User: The target is a NusG-like N-terminal domain-containing protein from Sphingobium: MKDEQGRWCILRMSGGNTLPVARSLGEAGFDVWTPVEVQKRRVGRDRLVREISLPITPGIVFARDDRLDDLIVMMRAPTPTFLAWNPTTRRMELHGCPYFSVFRHQGKFPRIADRQLDPLRQAERRMRPRSKEATVHAGDEVRIPSSAFGGLIGVVDKTKGRFAMVRITAAIGEMMVEVEMCDLIASKTAA

The starting design is a 92-residue minibinder: GDDDEDARIANPIVSGLSPRSLRSMLRAIARGAQRALDYLPNDPEPMDFAVYIELLAIRFEARRAARSSGKRLRRLGRRVLRLVLKLLRKIQ

This is the structural model for those sequences.
């Protein structure tokens, strides 16, 4: 049987609000995704080249359907808001989210199976810049955010080019997985 | 297989076009994908959202390919055409 936890709804907003909505909902704890193209652009007359993130699908953010009822409530509010913990002030604070709607078709809110997003994932993966400056090194603790091992914590064994071999300890023993470095998230401990 | 057949169709088309004509074709593909994306939410027939997602990818890839030049233009153009051919098989 397939795991059906991966179904997605479609959120619509103005193109300029695509990334702000995704960020706000992510900060509120919603499981959201929108594919991003990173471009290197010279900004103004500066000598600096900056990386600018642009949505691949302007006006579209995908959200897991597990909290669809919450999203429907938010989109009907005149000013969508949510409570977020502020670690600096140690308070729950009210934050605004740019306006969005949940896409409807024929009176229903369509769901997309997780693997049906693969064409957009592939488009995003091919646009991701390759960094020669590795952000992980042997011994680093990392999280694998995608693939069959998503969410697992491992330790980098070695690196070669744009790949890292990550050691994952599971109940049945140790596993070694080859993962692109750009897909790894270094774990940080609060100091 | 089907991927090999798509390449046999796409490769000669891309090779036979000037860079200007190839970019023009890629922009037309992007415009066609956009028109389909505008239409599908209003189609009274049940919507196949896998097709919708594939059209989003084609629109993006065609626009990206049209901004490129040289060997990259030809490589990305072949990729876009293969995506279009795959979609056309799916909707027939």
């Amino acid at each position: 049987m397939k795991d059906e936890q991966g179904r997605w709804c479609i959120l619509r907003m103005s193109g300029g609000n695509t990334l702000p909505v995704a960020r706000s909902l992510g900060e509120a704890g919603f499981d959201v995704w929108t594919p991003v193209e990173v471009q290197k652009r010279r900004v103004g007359r500066d000598r600096l080249v900056r990386e600018i993130s642009l949505p691949i699908t302007p006006g579209i953010v995908f959200a897991r359907d597990d909290r669809l009822d919450d999203l429907i409530v938010m989109m009907r509010a005149p000013t969508p808001t949510f409570l977020a913990w502020n670690p600096t002030t140690r308070r729950m604070e009210l934050h605004g989210c740019p306006y969005f709607s949940v896409f409807r078709h024929q009176g229903k809110f369509p769901r997309i199976a997780d693997r049906q997003l693969d064409p957009l994932r592939q488009a995003e993966r091919r646009m991701r810049p390759r960094s020669k400056e590795a952000t992980v090194h042997a011994g680093d603790e990392v999280r694998i955010p995608s693939s069959a091992f998503g969410g697992l914590i491992g330790v980098v064994d070695k690196t070669k080019g744009r790949f890292a071999m990550v050691r994952i300890t599971a109940a049945i023993g140790e596993m070694m997985v080859e993962v692109e470095m750009c897909d790894l998230i270094a774990s940080k401990t609060a100091a | 297989g089907d991927d090999d057949e798509d390449a046999r169709i796409a490769n000669p088309i891309v090779s036979g076009l000037s860079p200007r004509s190839l970019r023009s074709m890629l922009r037309a593909i992007a415009r066609g994908a956009q028109r389909a994306l505008d239409y599908l939410p209003n189609d009274p027939e049940p919507m196949d959202f896998a097709v919708y997602i594939e059209l989003l990818a084609i629109r993006f890839e065609a626009r990206r390919a049209a901004r490129s030049s040289g060997k990259r233009l030809r490589r990305l153009g072949r990729r876009v055409l293969r995506l279009v051919l795959k979609l056309l098989r799916k909707i027939q």

Where do they meet?

Reply: The binder's third helix lays Phe49, Ile53, Leu56 and Phe60 along a largely hydrophobic surface that includes target Ile10, Phe62, Ile112 and Leu120. Binder Pro41 and the following loop meet the target loop around His105. All structures and outcomes here are computed, with no experiment behind them.

User: With the start as the reference, how does Phe60Trp + Glu61Phe do?

Reply: Phe60 rests against target Glu37, Ile56, Ala123 and Met127, and Glu61 against target Ala123. The variant comes out far behind in the prediction, with no reliable placement. The larger rings may crowd the interface, though neither can be blamed alone.

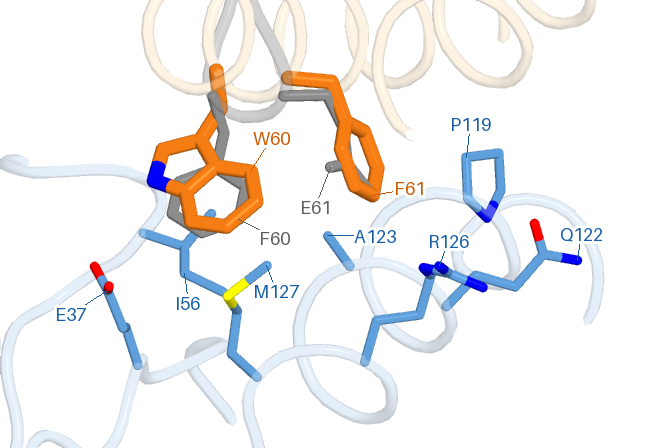
Phe60Trp + Glu61Phe near target Glu37, Ala123 and Met127, with old side chains gray, new ones orange and target residues blue. Throughout, dashed lines are the polar contacts of just the one model drawn; the text follows the consensus of the predictions, so the two can differ.

User: What about Leu40Gln + Ile53Phe?

Reply: Leu40 grazes target His105, while Ile53 nestles among target Phe62, Ile112, Leu117 and Leu120. The prediction puts this pair far behind and finds no convincing pose. A rigid ring may not fit that hollow, but Gln40 could also contribute.

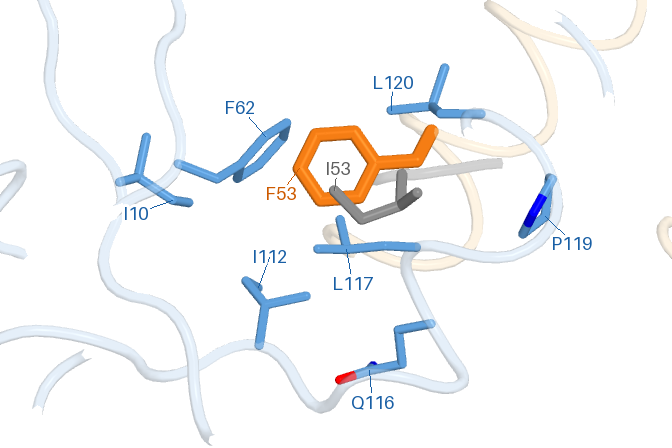
Ile53Phe among target Phe62, Ile112, Leu117 and Leu120.

User: And Phe49Tyr + Ala50Asp?

Reply: Phe49 touches target Ile10, Phe103, His105 and Pro110, and Ala50 touches target Gln116. The predicted result is about level. Tyr49 lies against target Pro110 and Ile112, while Asp50 adds a hydrogen bond to target Gln116. Their effects may be small or may cancel.

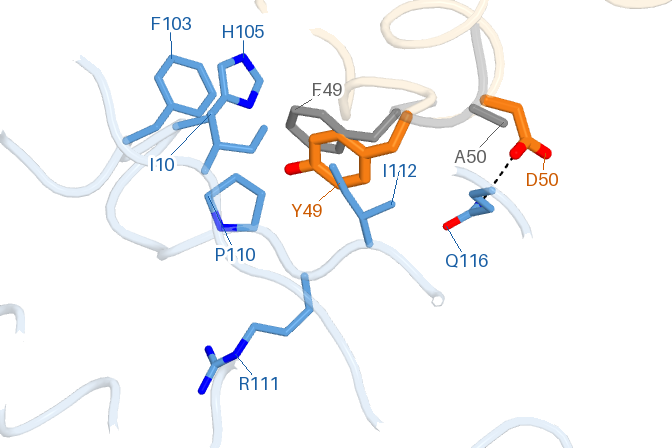
Phe49Tyr + Ala50Asp beside target Pro110, Ile112 and Gln116.

User: What does Ala57Trp do?

Reply: Ala57 sits against target Pro119. Tryptophan falls far behind in the prediction, without a dependable pose. The helices probably approach too closely here for so large a side chain.

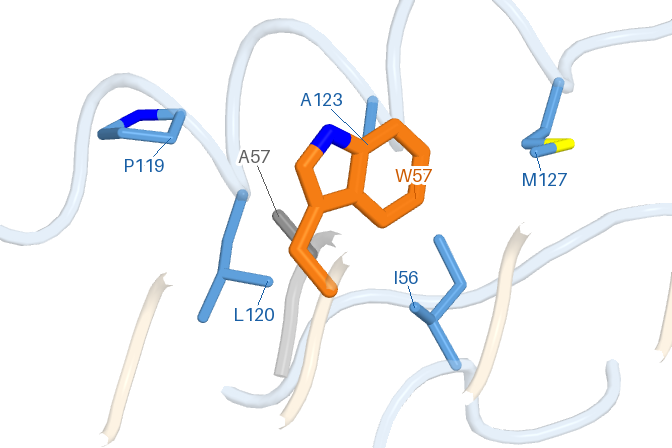
Ala57Trp facing target Pro119, Leu120 and Ala123.

User: How about Phe49Met?

Reply: This replaces the ring touching target Ile10, Phe103, His105 and Pro110. It comes out far ahead in the prediction and becomes the reference. Met49 settles against target Pro110 and Ile112, and binder Tyr52 now reaches target Ile10. Tyr49 has the same partners as Met49, so the benefit may come from a flexible, slimmer chain that leaves room for Tyr52.

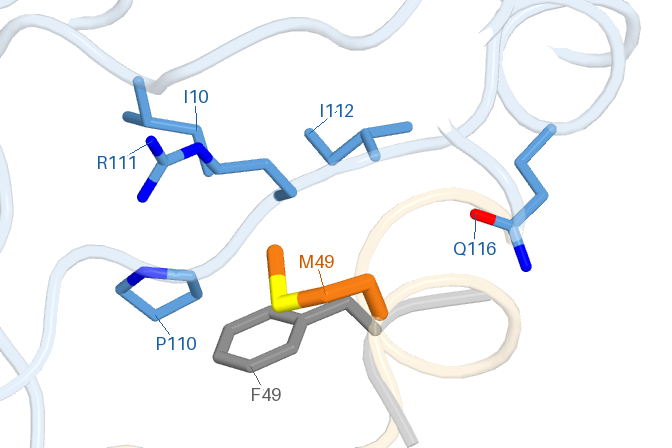
Phe49Met near target Ile10, Pro110 and Ile112, with the old binder laid onto the new pose.

User: With Met49 in place, what about Arg59Lys + Phe60Tyr?

Reply: Arg59 skims target Ile56, Thr57 and Pro58, and Phe60 contacts target Glu37, Ile56, Ala123 and Met127. The variant lands far behind in the prediction. The binder shifts, Lys59 has no lasting contact, and Tyr60 hydrogen bonds to target Glu37 but loses target Met127. The new bond may not repay the disturbed packing, though the mutations are not separated.

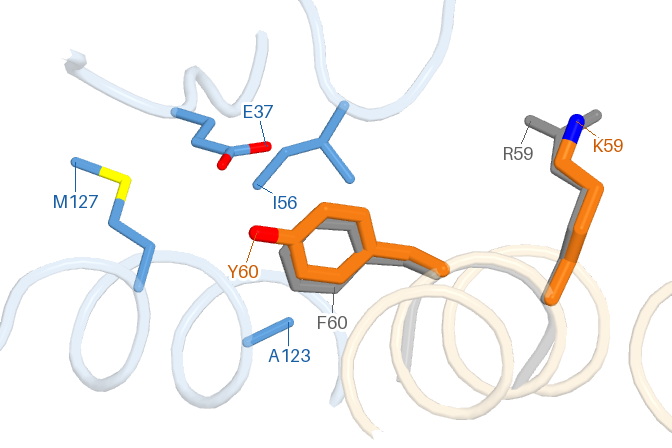
Arg59Lys + Phe60Tyr near target Glu37, Ile56 and Met127, with the old binder laid onto the new pose.

User: And Glu61Phe + Arg72Lys?

Reply: In this reference, Glu61 touches target Ala123 and forms a salt bridge with target Arg126, while Arg72 has no stable target partner. The pair comes out far behind in the prediction. Phe61 lies against target Ala123, Arg126 and Met127, and binder Arg64 gains a bridge to target Glu37. Losing the original charge pair may outweigh those additions.

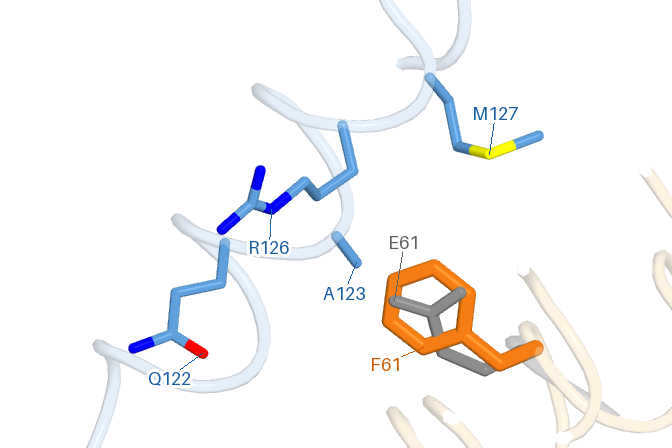
Glu61Phe beside target Ala123, Arg126 and Met127.

User: What about Arg72Lys alone?

Reply: Arg72, in the fourth helix, makes no persistent contact with the target. The prediction places the variant far behind. Lysine makes none either, so the contacts do not explain this.

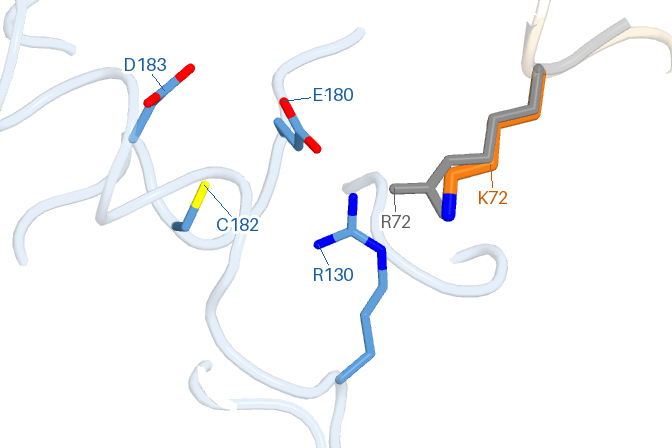
Arg72Lys with target Arg130, Glu180 and Asp183.

User: How does Arg79Glu fare?

Reply: Arg79 leans on target Arg126 despite their like charges. Reversing the charge comes out behind in the prediction. Glu79 only brushes that arginine, suggesting that the longer side chain's packing matters more than the repulsion.

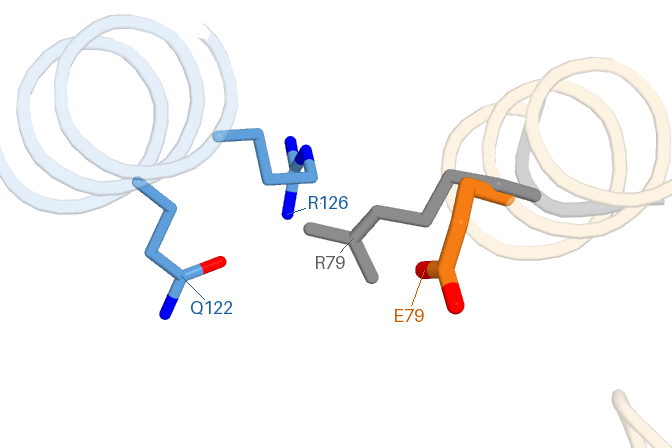
Arg79Glu near target Gln122 and Arg126.

User: And Glu61Phe by itself?

Reply: Glu61 contacts target Ala123 and pairs with target Arg126. Its replacement ends up far behind in the prediction. Phe61 keeps only the alanine contact, and binder Arg64 again bridges to target Glu37. The likely cost is losing a negative partner for the target's arginine.

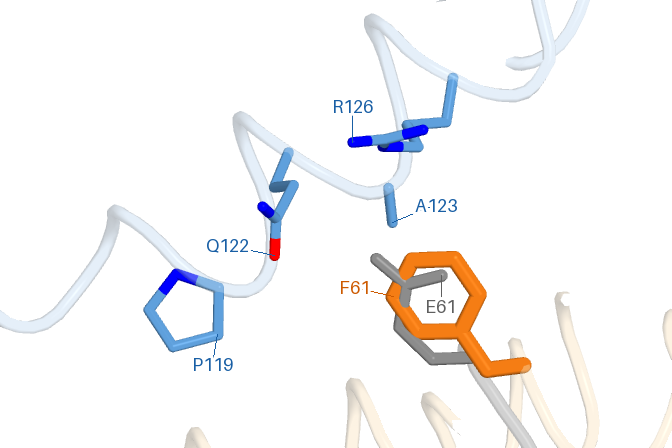
Glu61Phe near target Pro119, Ala123 and Arg126.

User: What happens with Pro44Asp?

Reply: Pro44, in the binder's loop, makes a backbone hydrogen bond to target Gln106. The prediction is essentially unchanged. Asp44 keeps the bond, which presumably needs no particular side chain.

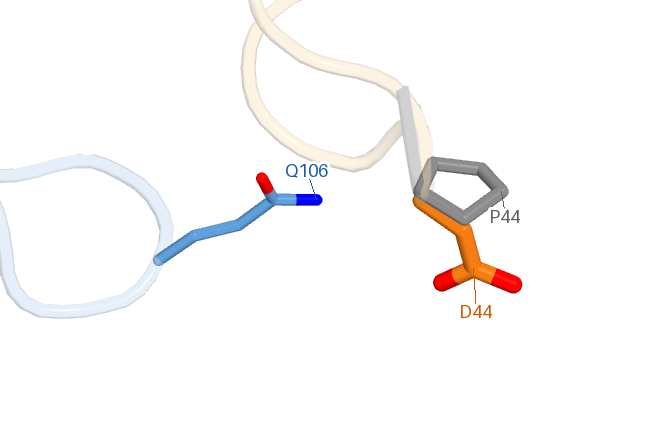
Pro44Asp beside target Gln106.

User: How about Glu45Gln + Ile53Tyr?

Reply: Glu45 has a backbone hydrogen bond to target His105, and Ile53 fits among target Phe62, Ile112, Leu117, Pro119 and Leu120. This variant trails far behind in the prediction, its placement uncertain. As with Phe53, an aromatic ring may be too bulky, though both come with a second mutation.

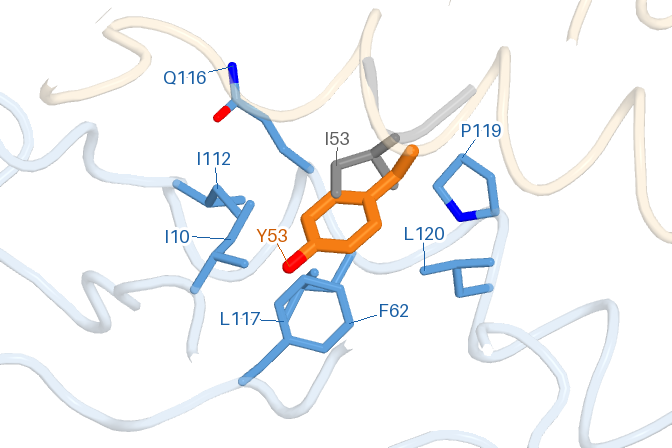
Ile53Tyr among target Phe62, Ile112 and Leu120, with the variant laid onto the reference pose.

User: And Tyr52Ala?

Reply: Tyr52 rests on target Ile10. Alanine comes out far behind in the prediction, and no trustworthy pose emerges. A methyl group probably cannot cover the hydrophobic surface that the ring reaches.

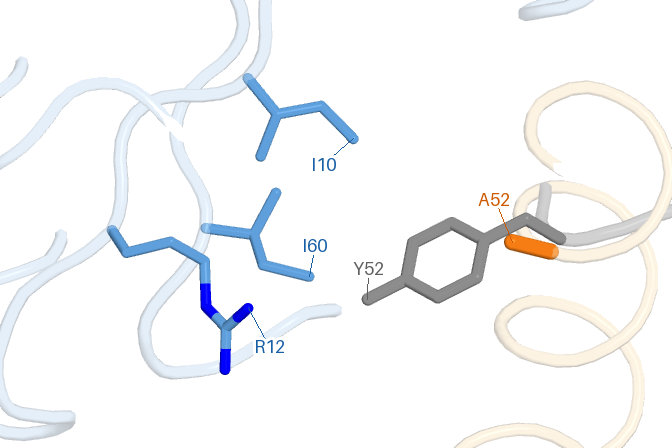
Tyr52Ala near target Ile10, Arg12 and Ile60, with the variant laid onto the reference pose.

User: What does Pro41Glu + Arg64Lys do?

Reply: Pro41 touches target Phe103 and makes a backbone hydrogen bond to target His105, while Arg64 lies against target Met127. The pair comes out ahead in the prediction and joins Met49 in the reference. Glu41 forms a salt bridge with target Arg12, and Lys64 with target Glu37, each keeping its predecessor's packing partner. Binder Leu40 takes over the backbone bond to target His105, and binder Pro44 loses its bond to target Gln106. Complementary charges flanking the hydrophobic patch plausibly explain the gain.

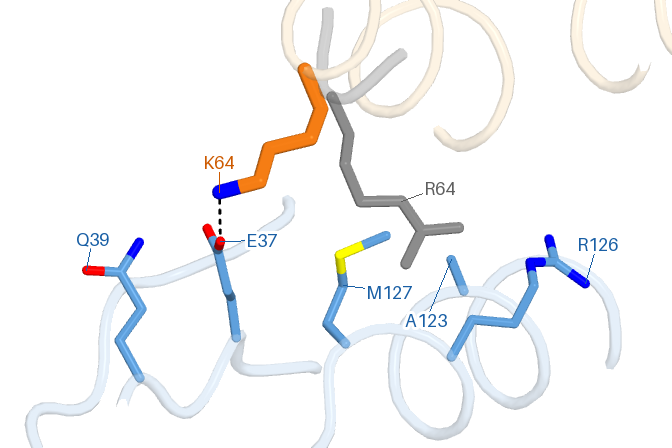
Arg64Lys near target Glu37, Gln39 and Met127.

User: From there, what about Glu41Phe?

Reply: Glu41 pairs with target Arg12 and touches target Phe103. Phenylalanine drops behind in the prediction. It keeps the packing and regains the backbone bond to target His105 but gives up the salt bridge, which suggests that the charge is useful here.

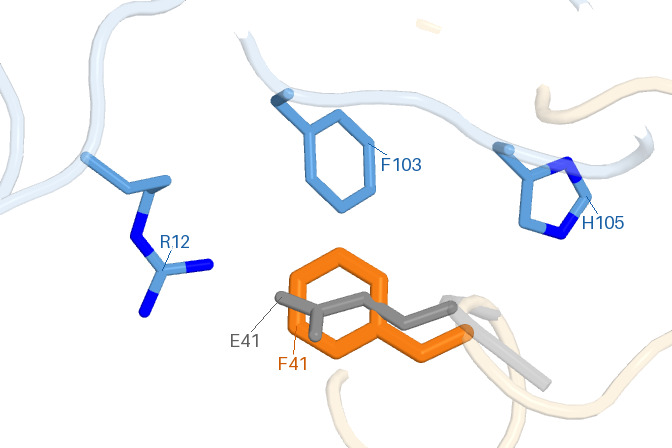
Glu41Phe beside target Arg12, Phe103 and His105.

User: And Pro44Ser?

Reply: Pro44 now only grazes target Gln106. Variant and reference are about even in the prediction. Serine's contact is just as faint, consistent with a peripheral position.

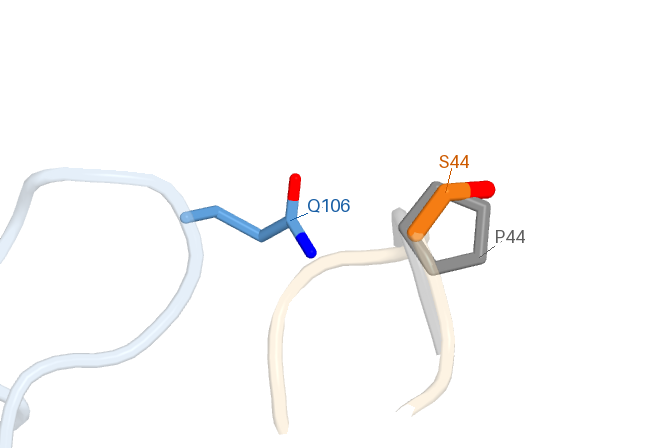
Pro44Ser beside target Gln106.

User: How does Ile53Val do?

Reply: Ile53 contacts target Phe62, Ile112, Leu117, Pro119 and Leu120. Valine comes out roughly level in the prediction, so the reference stays. One carbon smaller, it loses target Phe62 and Pro119 but keeps the other three, which apparently suffices.

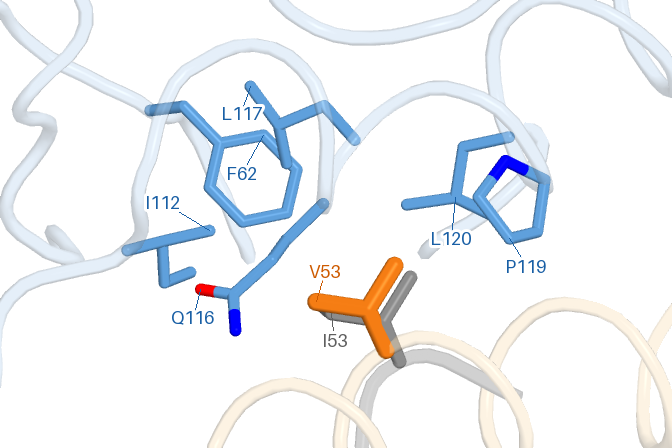
Ile53Val among target Phe62, Ile112, Leu117 and Leu120.

User: Which design is best overall, and what does this target want?

Reply: The best carries Pro41Glu + Phe49Met + Arg64Lys and comes out far ahead of the start in the prediction, with a confidently modelled interface: GDDDEDARIANPIVSGLSPRSLRSMLRAIARGAQRALDYLENDPEPMDMAVYIELLAIRFEARKAARSSGKRLRRLGRRVLRLVLKLLRKIQ

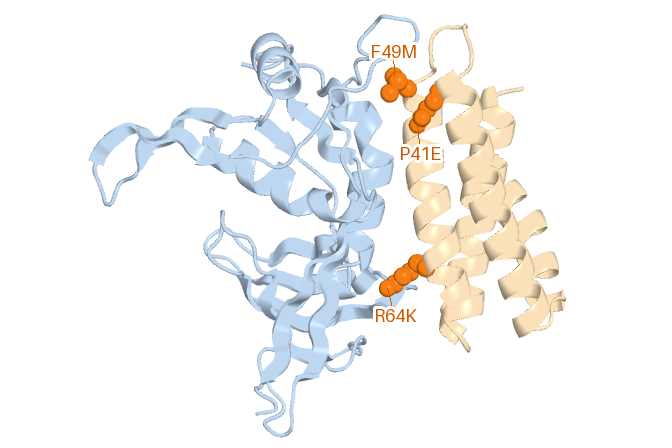
The final complex, with the target pale blue, the binder pale orange and the side chains of Pro41Glu + Phe49Met + Arg64Lys as orange spheres.

The predictions favor a closely fitted hydrophobic face on the binder's third helix: flexible methionine at 49, tyrosine at 52 over target Ile10, isoleucine or valine at 53, small alanine at 57 and probably phenylalanine at 60. Binder Leu56 shares that face, but no variant tests it.

Around it they favor complementary charges, with binder Glu41, Glu61 and Lys64 facing target Arg12, Arg126 and Glu37, respectively. They also prefer arginine at binder positions 72 and 79, while position 44 tolerates aspartate or serine. They argue against bulk at 57, removing the ring at 52, trading either glutamate for phenylalanine and, less certainly, aromatic rings at 53.